# Editing a nanobody against 2-amino-thiazoline-4-carboxylic acid hydrolase

The target was a 2-amino-thiazoline-4-carboxylic acid hydrolase from Pseudomonadota, possibly one domain of it. Its site was mostly helical, mixing hydrophobic and aromatic side chains with charged ones.

Target sequence: MVKRLGEDEAQSILDAAIRQAAIAEGANLASQAPNGETSMKSFIDHFELWTRGGALEVEVHQATDERFEFDVTRCRYSETYQEMGLGHIGQLLSCNRDECFCEGYDPKIKLERKQTIMAGDARCTFRYRYETENN

Starting nanobody: EVQLVESGGGLVQAGGSLRLSCAASGSISSGSEMGWYRQAPGKQRVVVASIFLIGIALYSNSVKGRFTISRDNAKNTVYLQMNSLKPEDTAVYYCWLQQFFYLEYWGQGTQVTVSS

The two are predicted to dock like this:
Amino acid sequence: MVKRLGEDEAQSILDAAIRQAAIAEGANLASQAPNGETSMKSFIDHFELWTRGGALEVEVHQATDERFEFDVTRCRYSETYQEMGLGHIGQLLSCNRDECFCEGYDPKIKLERKQTIMAGDARCTFRYRYETENN
Amino acid sequence: EVQLVESGGGLVQAGGSLRLSCAASGSISSGSEMGWYRQAPGKQRVVVASIFLIGIALYSNSVKGRFTISRDNAKNTVYLQMNSLKPEDTAVYYCWLQQFFYLEYWGQGTQVTVSS
């Protein structure tokens, strides 16, 4: 992208672009929802369809109207980036999109993810919650 | 629904070149990534190259410097220019698209055969 001395700035610019694209992607999907209404349930339904291809191996812990919590125990994308020697930017190019997609889809859906396979952890720990006025 | 159609495969002598094309039909998101995987006989399907809508291209180490991926966003088409081909590049090449988090689409594949 740019010379080595400007690598942090180049990564910051790339990060912003990837995040903006993910937000727009989530908003696009939300605009297709019946009556423009989204929920944790509708998000879970999309996620199940998206993961049928087997790129992610998942262990679901909780799937309710207020919480969607699961771990990813194997991720083909992290394997691919690490095989290419690009694990350090795979977080930026791939994993960072996850929370930005939710921001665009339904801003009340918040992601907490403290571990990722891309960063070298044994699994990705996805903890989504639906924020309401009573929260 | 997205469909991917590959073309451009064939038989070529070592040291030669081929250009693969893959046209995507249907709705392609702003966050999409497109690319190519290949599967040699008896082997697993592995990444060759990918490219984001914004033009950032990634390459496997085995093809870096020899292959170039490019993308025409107006036509929703991705290209793979393969130069300095080697017999080990022989494989079925599959077009790949990812969008909307983890939704994936695959083409039917096009055969590339590099004779020594």

Every structure and every effect on binding here was computed, not measured. Numbering runs sequentially along each chain, with no antibody scheme. All edits were to the binder, and each step was compared with the reference, the best design up to that point.

## Step 1: L58F+F100L+Y102R+L103M

In the binder's CDR2, L58 lay against target Y81, M84, L86 and L93. In CDR3, F100 touched target E25, W50 and F101, Y102 hydrogen-bonded to target D98, and L103 met target W50. With these edits, the binder was predicted to bind about as before, so the starting design remained the reference.

R102 formed a salt bridge with target D98 but sat near the like-charged R97. L100 moved to target A21, A22 and R97, while F58 and M103 found hydrophobic partners. Gains and losses may have cancelled.

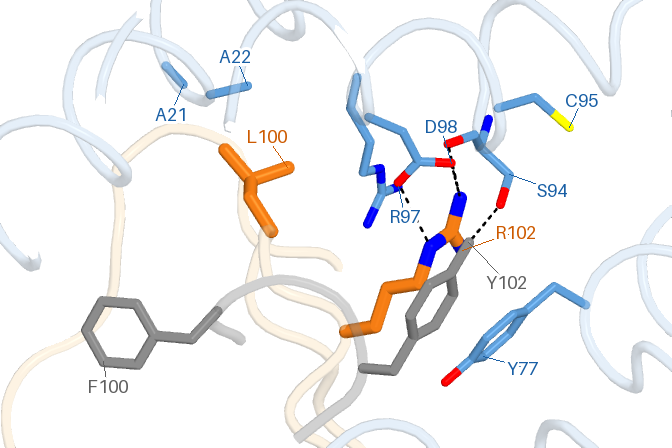
Y102R and F100L near target A21, R97 and D98, with old side chains gray, new ones orange and target residues blue. In every panel, a dashed line is a polar contact in that particular model; a bond that most other predictions lack is treated as absent in the text.

## Step 2: S29N+F100L+Y102V

S29, in CDR1, hydrogen-bonded to target E25, which F100 also touched. Y102 rested on target L56 and Y77. Put simply, the edits made the modelled binder stick far less tightly.

N29 kept its bond, and L100 sat as in step 1. V102 touched target W50 and Y77 but could not bond to D98. Since F100L had been tolerated alongside arginine, losing a polar side chain at 102 was a plausible cause.

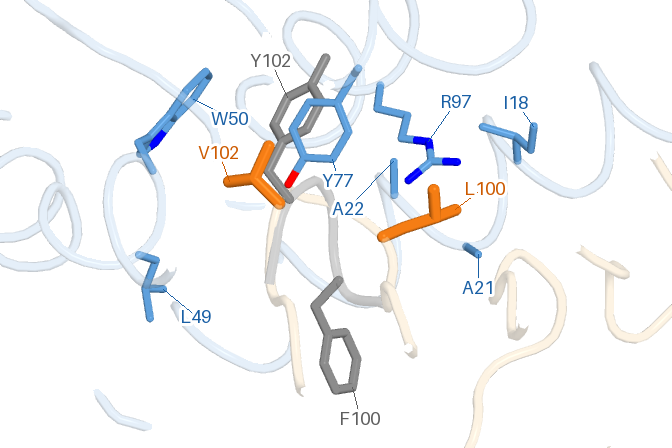
F100L and Y102V near target A21, W50 and Y77, with the old binder laid onto the new pose.

## Step 3: S32L+L58F+F101L+Y102T

Binder S32 grazed target E25, L58 sat by target M84, and Y102 bonded to target D98. Binder F101 nestled among target F47, W50, D98 and F101. The variant was expected to lose a great deal of affinity.

L32 reached target I18 and R97, F58 left target Y81, and L101 left target F47. T102 traded D98 for the backbone of target W50, whose contacts with binder F100 and L103 disappeared. Thinner aromatic packing may have contributed.

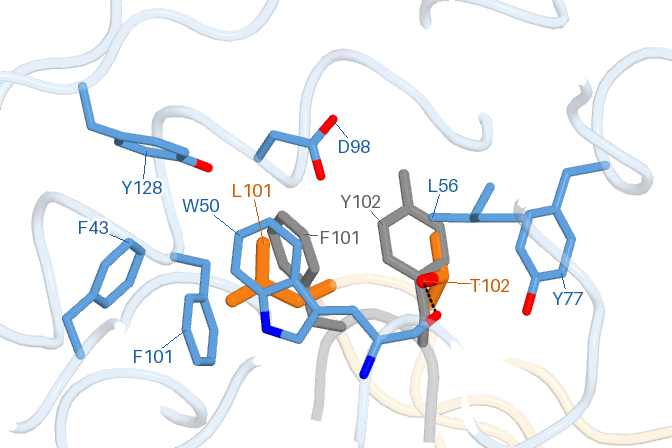
Y102T and F101L near target W50, Y77, D98 and F101.

## Step 4: F52M+Q98F+F100L

Binder F52 lay on target I18 and L93, Q98 on target Y77, and F100 on target E25, W50 and F101. The variant showed sharply reduced predicted binding.

M52 and F98 kept their partners, but L100 lost target W50 and the pose shifted. Links from binder E33 to target R97 and binder Y37 to target R76 broke. The new shapes may have seated the binder less well.

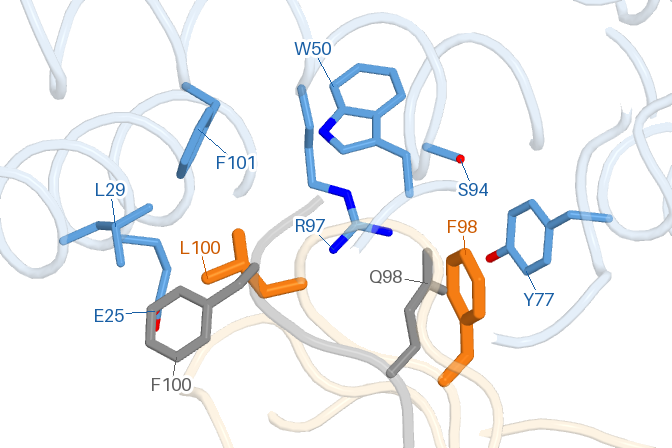
F100L and Q98F near target E25, Y77 and F101.

## Step 5: Q98E+F101Y

Binder Q98 touched target Y77, and binder F101 occupied the aromatic patch around target W50. Computed binding after these edits was on par with the reference, and neither was kept.

E98 gained a salt bridge to target R97 as binder E33 lost its own, so one acid seemingly replaced another. Y101 bonded to target D98 but left F47 and W50.

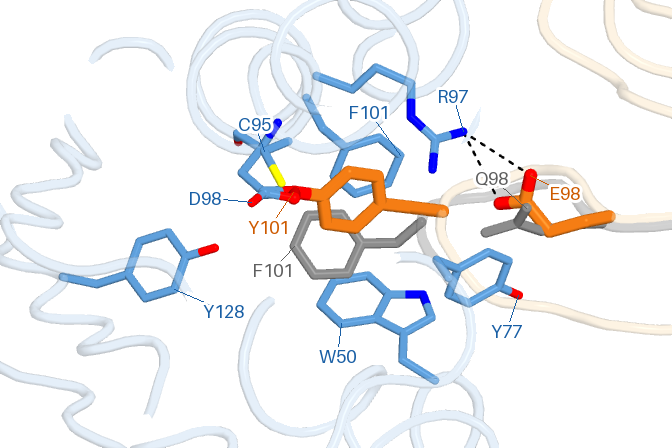
F101Y and Q98E near target Y77, R97 and D98.

## Step 6: L58W+F100M+Y102P

Binder L58 covered the patch around target M84, F100 touched target W50, and Y102 bonded to target D98. So edited, the binder was predicted to bind far less readily.

No reliable pose emerged, leaving no contacts to interpret. Proline lacks both a hydroxyl and a backbone NH, which may have mattered at 102.

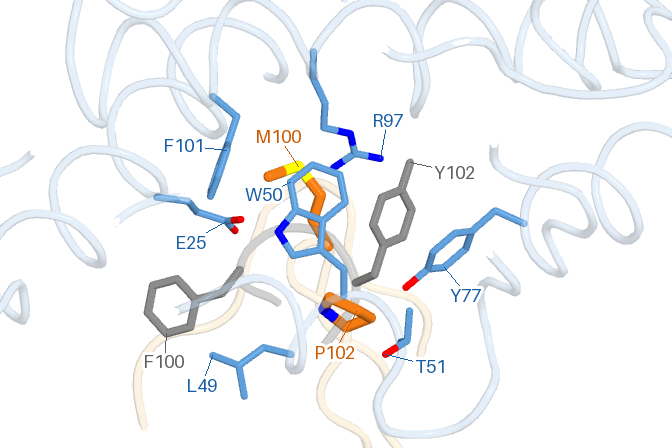
Y102P and F100M near target E25, W50 and Y77.

## Step 7: F100Y+F101Q+Y102T+E104D

Binder F100 and F101 lay against target W50 and F101, Y102 bonded to target D98, and E104 paired with target R76. Put simply, the edits made the modelled binder stick more tightly, and this variant became the reference.

Y100 added target L29, Q101 bonded to target Y128, T102 bonded to target Y77, and D104 kept the salt bridge. The loop seemed to gain polar anchors while retaining aromatic packing. Y102T had also appeared in step 3, so its value probably depended on its neighbours.

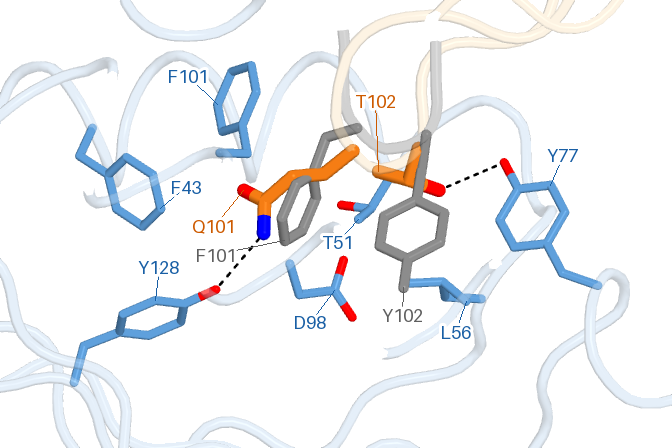
F101Q and Y102T near target F43, Y77 and Y128.

## Step 8: S30V+F52E+L58M+Q101N

Binder S30 bonded to the backbone of target A21 and E25, and Q101 to target Y128. F52 and L58 shared target L93. The variant was expected to lose much of its affinity.

Its pose was too uncertain to read. F52E was a reasonable suspect, because burying a charge against target I18 and L93 would be costly, but it was not tested alone.

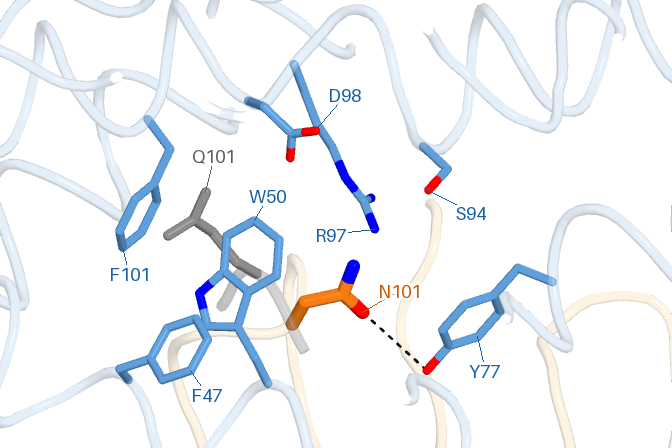
Q101N near target F47, W50 and F101.

## Step 9: Q98R+Y100F+Q101G+T102Y

Binder Q98 and T102 touched target Y77, Y100 reached target L29, and Q101 bonded to target Y128. The variant showed essentially unchanged predicted binding and was set aside.

R98 bonded to target S94, close to the like-charged R97. F100 stayed by target E25, G101 made little contact, and Y102 regained target D98. That bond may have offset losses at 101 and in CDR1.

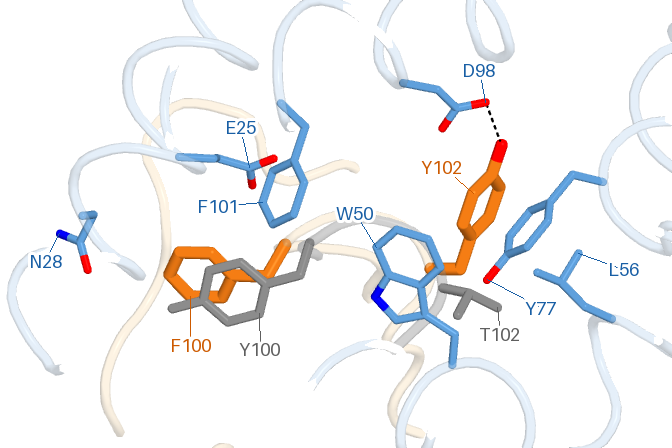
Y100F and T102Y near target E25, W50 and D98.

## Step 10: Y100F+Q101P+D104E

Binder Y100 made a backbone bond to target E25, Q101 bonded to target Y128, and D104 paired with target R76. Computed binding after these edits was far worse than that of the reference.

F100 lost that backbone bond and moved toward target R97 and D98. P101 lay on target W50 and F101, and E104 kept its salt bridge. CDR1 lost bonds too, but so had it in step 9, so the contacts did not clearly explain the drop.

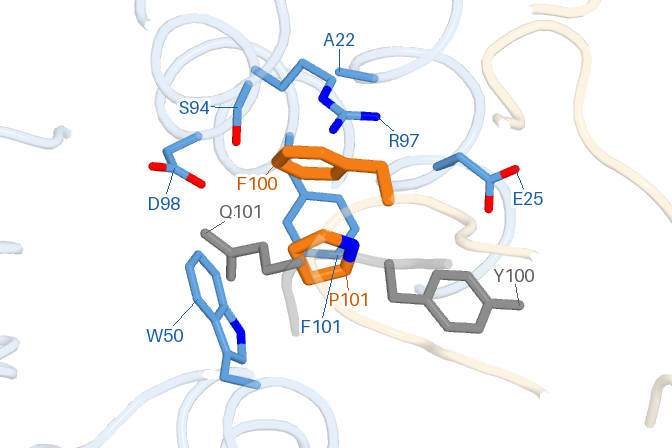
Y100F and Q101P near target W50, R97 and F101.

## Step 11: T102Y+D104E

Binder T102 and D104 both bonded to target Y77, and D104 also to target R76. Carrying these edits, the binder was predicted to bind as before, and the reference stood.

Y102 reached target D98, while E104 lost the salt bridge and CDR1 lost bonds to target A21 and R97. The exchange appeared roughly even.

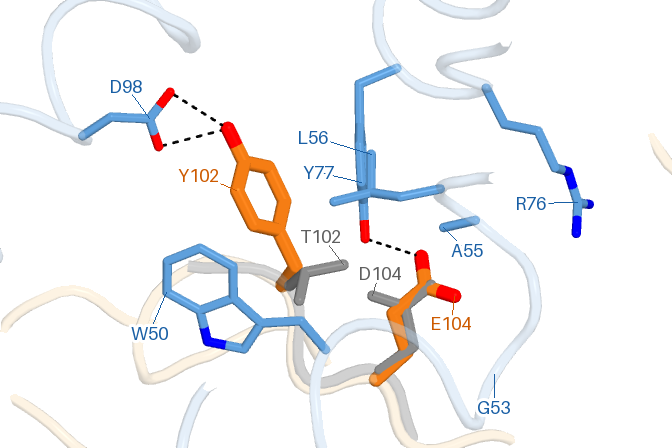
T102Y and D104E near target R76, Y77 and D98.

## Step 12: L53D+Q101P+T102Y

Binder L53, in CDR2, had no steady contact. Q101 bonded to target Y128, and T102 to target Y77. Put simply, the edits made the modelled binder stick more tightly, and all were carried forward.

D53 likewise had no steady partner. P101 lay on target L49 and W50, and Y102 bonded to target D98. CDR1 loosened while binder F52 and I54 gained target L14. Neither Q101P nor T102Y had brought a gain in earlier combinations, so their pairing, or an indirect effect of D53, may have been responsible.

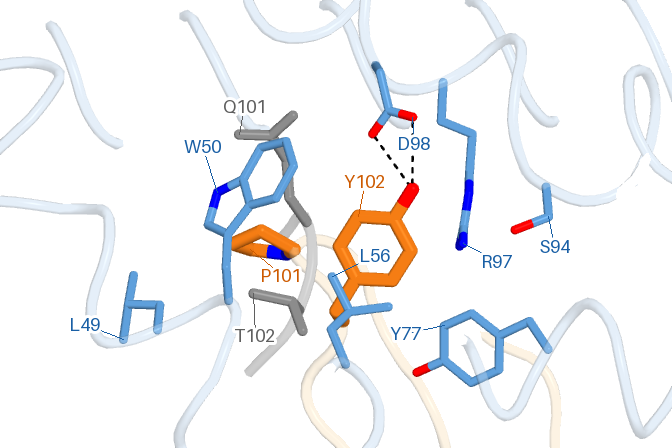
T102Y and Q101P near target L49, W50 and D98.

## Step 13: S30A+Y102F

Binder S30 only brushed target A21, whereas Y102 lay among target W50, L56 and Y77 and bonded to D98. The variant was expected to lose affinity.

A30 remained marginal, but F102 left its niche and merely grazed target L49 and W50. Although S30A came with it, this suggested that the tyrosine hydroxyl held the ring in place.

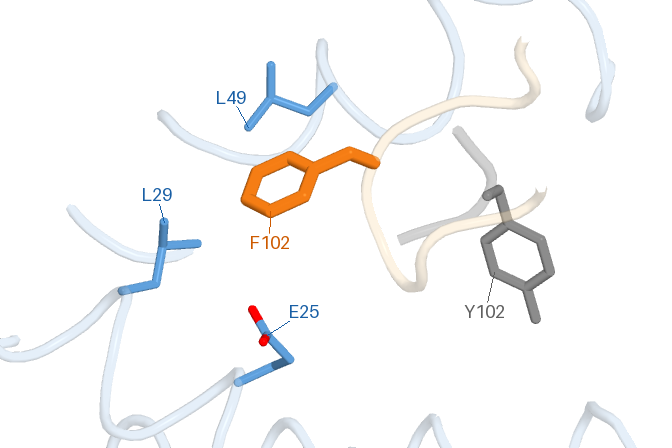
Y102F near target E25, L29 and L49, with the old binder laid onto the new pose.

## Step 14: Q98P+D104E

Binder Q98 touched target Y77 and bonded to R97, while D104 linked target R76 and Y77. The variant showed improved predicted binding and became the reference.

P98 stayed on target Y77, and E104 kept the salt bridge while reaching target A55. In the framework, Y37 bonded to target R76 and the V47 backbone to target E83. Proline may have stiffened the loop favorably, though the longer acid could have shared the credit.

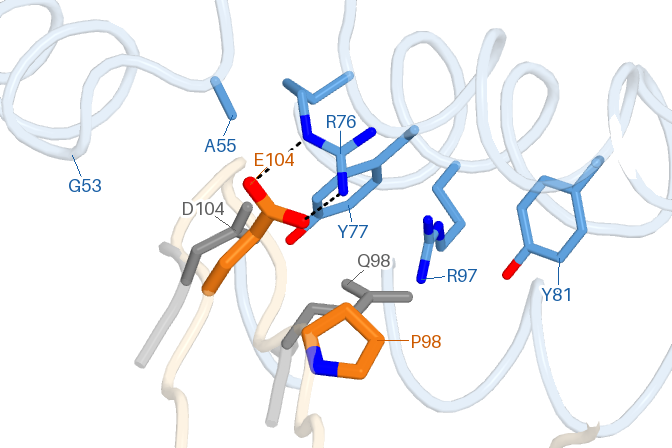
D104E and Q98P near target A55, R76 and Y77.

## Step 15: P98E+Y100F+Y102F+E104H

Binder P98 rested on target Y77, both Y100 and Y102 now bonded to target D98, and E104 paired with target R76. Computed binding after these edits fell far below that of the reference.

Neither phenylalanine could bond to target D98, and F102 drifted toward target L29 and L49. H104 lost the salt bridge. E98 gained one with target R97, apparently too little to compensate.

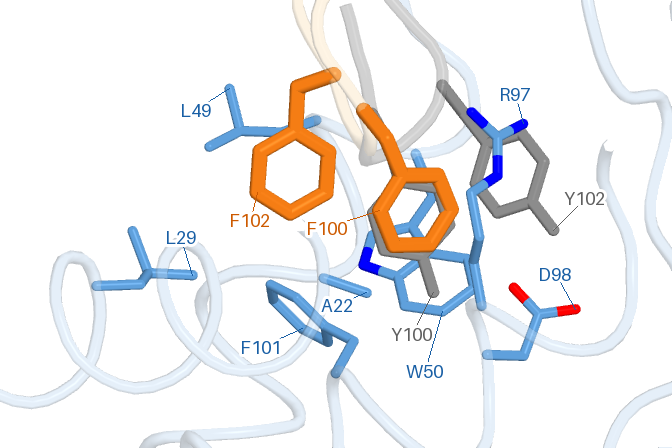
Y102F and Y100F near target W50, R97 and D98, with the old binder laid onto the new pose.

## Step 16: L58V+Y102F+E104Y

Binder L58 spanned target Y81, M84, L86 and L93, while Y102 held target D98 and E104 held target R76. With these edits, the binder was predicted to bind far less readily.

The shorter V58 reached only target M84 and L86, and F102 retained only target W50. Y104 made new hydrogen bonds, including to target T80, but no salt bridge. Weakening several anchors together probably explained the size of the loss.

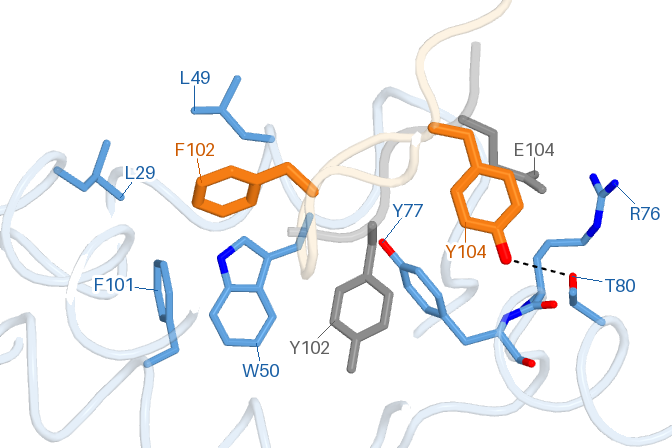
Y102F and E104Y near target W50, R76 and Y77.

## Step 17: S30A+G55A+L58W

Binder S30 and G55 brushed target A21 and V2 respectively, and L58 filled its hydrophobic patch. Put simply, the edits made the modelled binder stick less tightly.

A30 changed little, and A55 made a backbone bond with target K3. W58 bonded to the backbone of target M84 but lost Y81 and L93, suggesting that tryptophan was too bulky to seat fully.

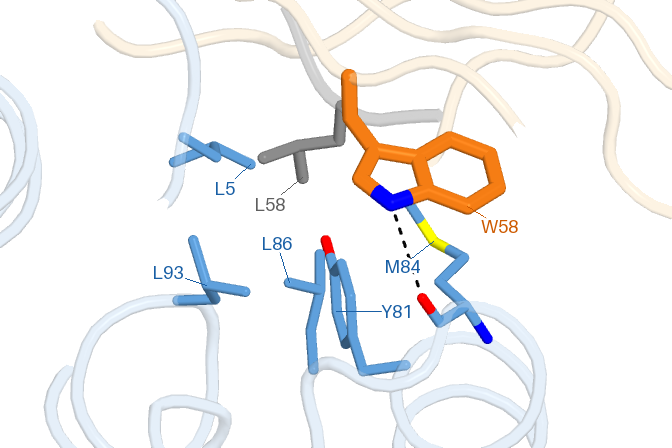
L58W near target Y81, M84, L86 and L93.

## Step 18: S29R+F52M+W96D+Y102V

Binder S29 grazed target E25, F52 covered target L14, I18 and L93, W96 touched target T80, and Y102 bonded to target D98. The variant was expected to lose affinity heavily.

No dependable pose was found. Removing so many aromatic side chains may have undermined the packing, but no single edit could be blamed.

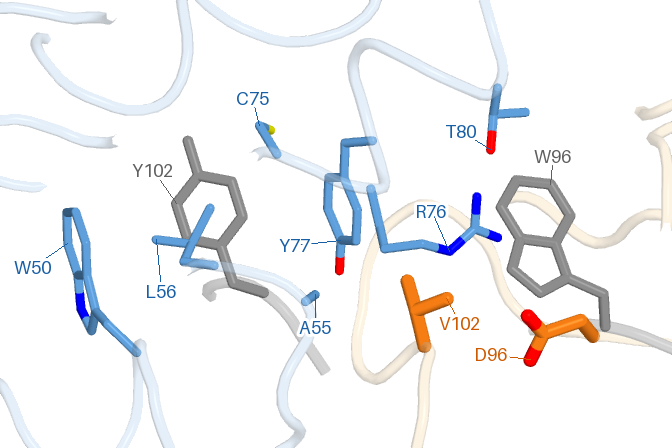
Y102V and W96D near target W50, Y77 and T80, with the variant laid onto the earlier pose.

## The best design and what the target favored

The step 14 variant was best overall, with a confidently modelled interface and far better predicted binding than the start. Its net edits were L53D+Q98P+F100Y+F101P, since positions 102 and 104 had returned to their original residues.

Final nanobody: EVQLVESGGGLVQAGGSLRLSCAASGSISSGSEMGWYRQAPGKQRVVVASIFDIGIALYSNSVKGRFTISRDNAKNTVYLQMNSLKPEDTAVYYCWLPQYPYLEYWGQGTQVTVSS

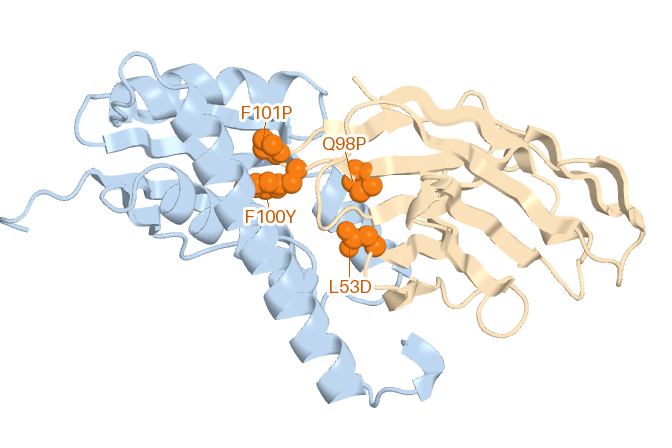
The final complex, with the target pale blue, the binder pale orange and side chains that differ from the start as orange spheres.

The predictions favored hydrophobic CDR2 side chains, with F52, I54 and I56 around target L14 and a leucine at 58 spanning target Y81 to L93. Binder E33, Y37 and V47 supported them along the target stretch from R76 to M84.

In CDR3, they favored tyrosines at 100 and 102 bonding to target D98, prolines at 98 and 101 against target Y77 and W50, and an acid at 104 facing target R76. Because edits came in groups, these preferences remained inferences.

The changes to avoid were those seen only in designs with poorer predicted binding: replacing F52, putting valine or tryptophan at 58, removing the acid at 104, and giving 102 a side chain unable to hydrogen-bond.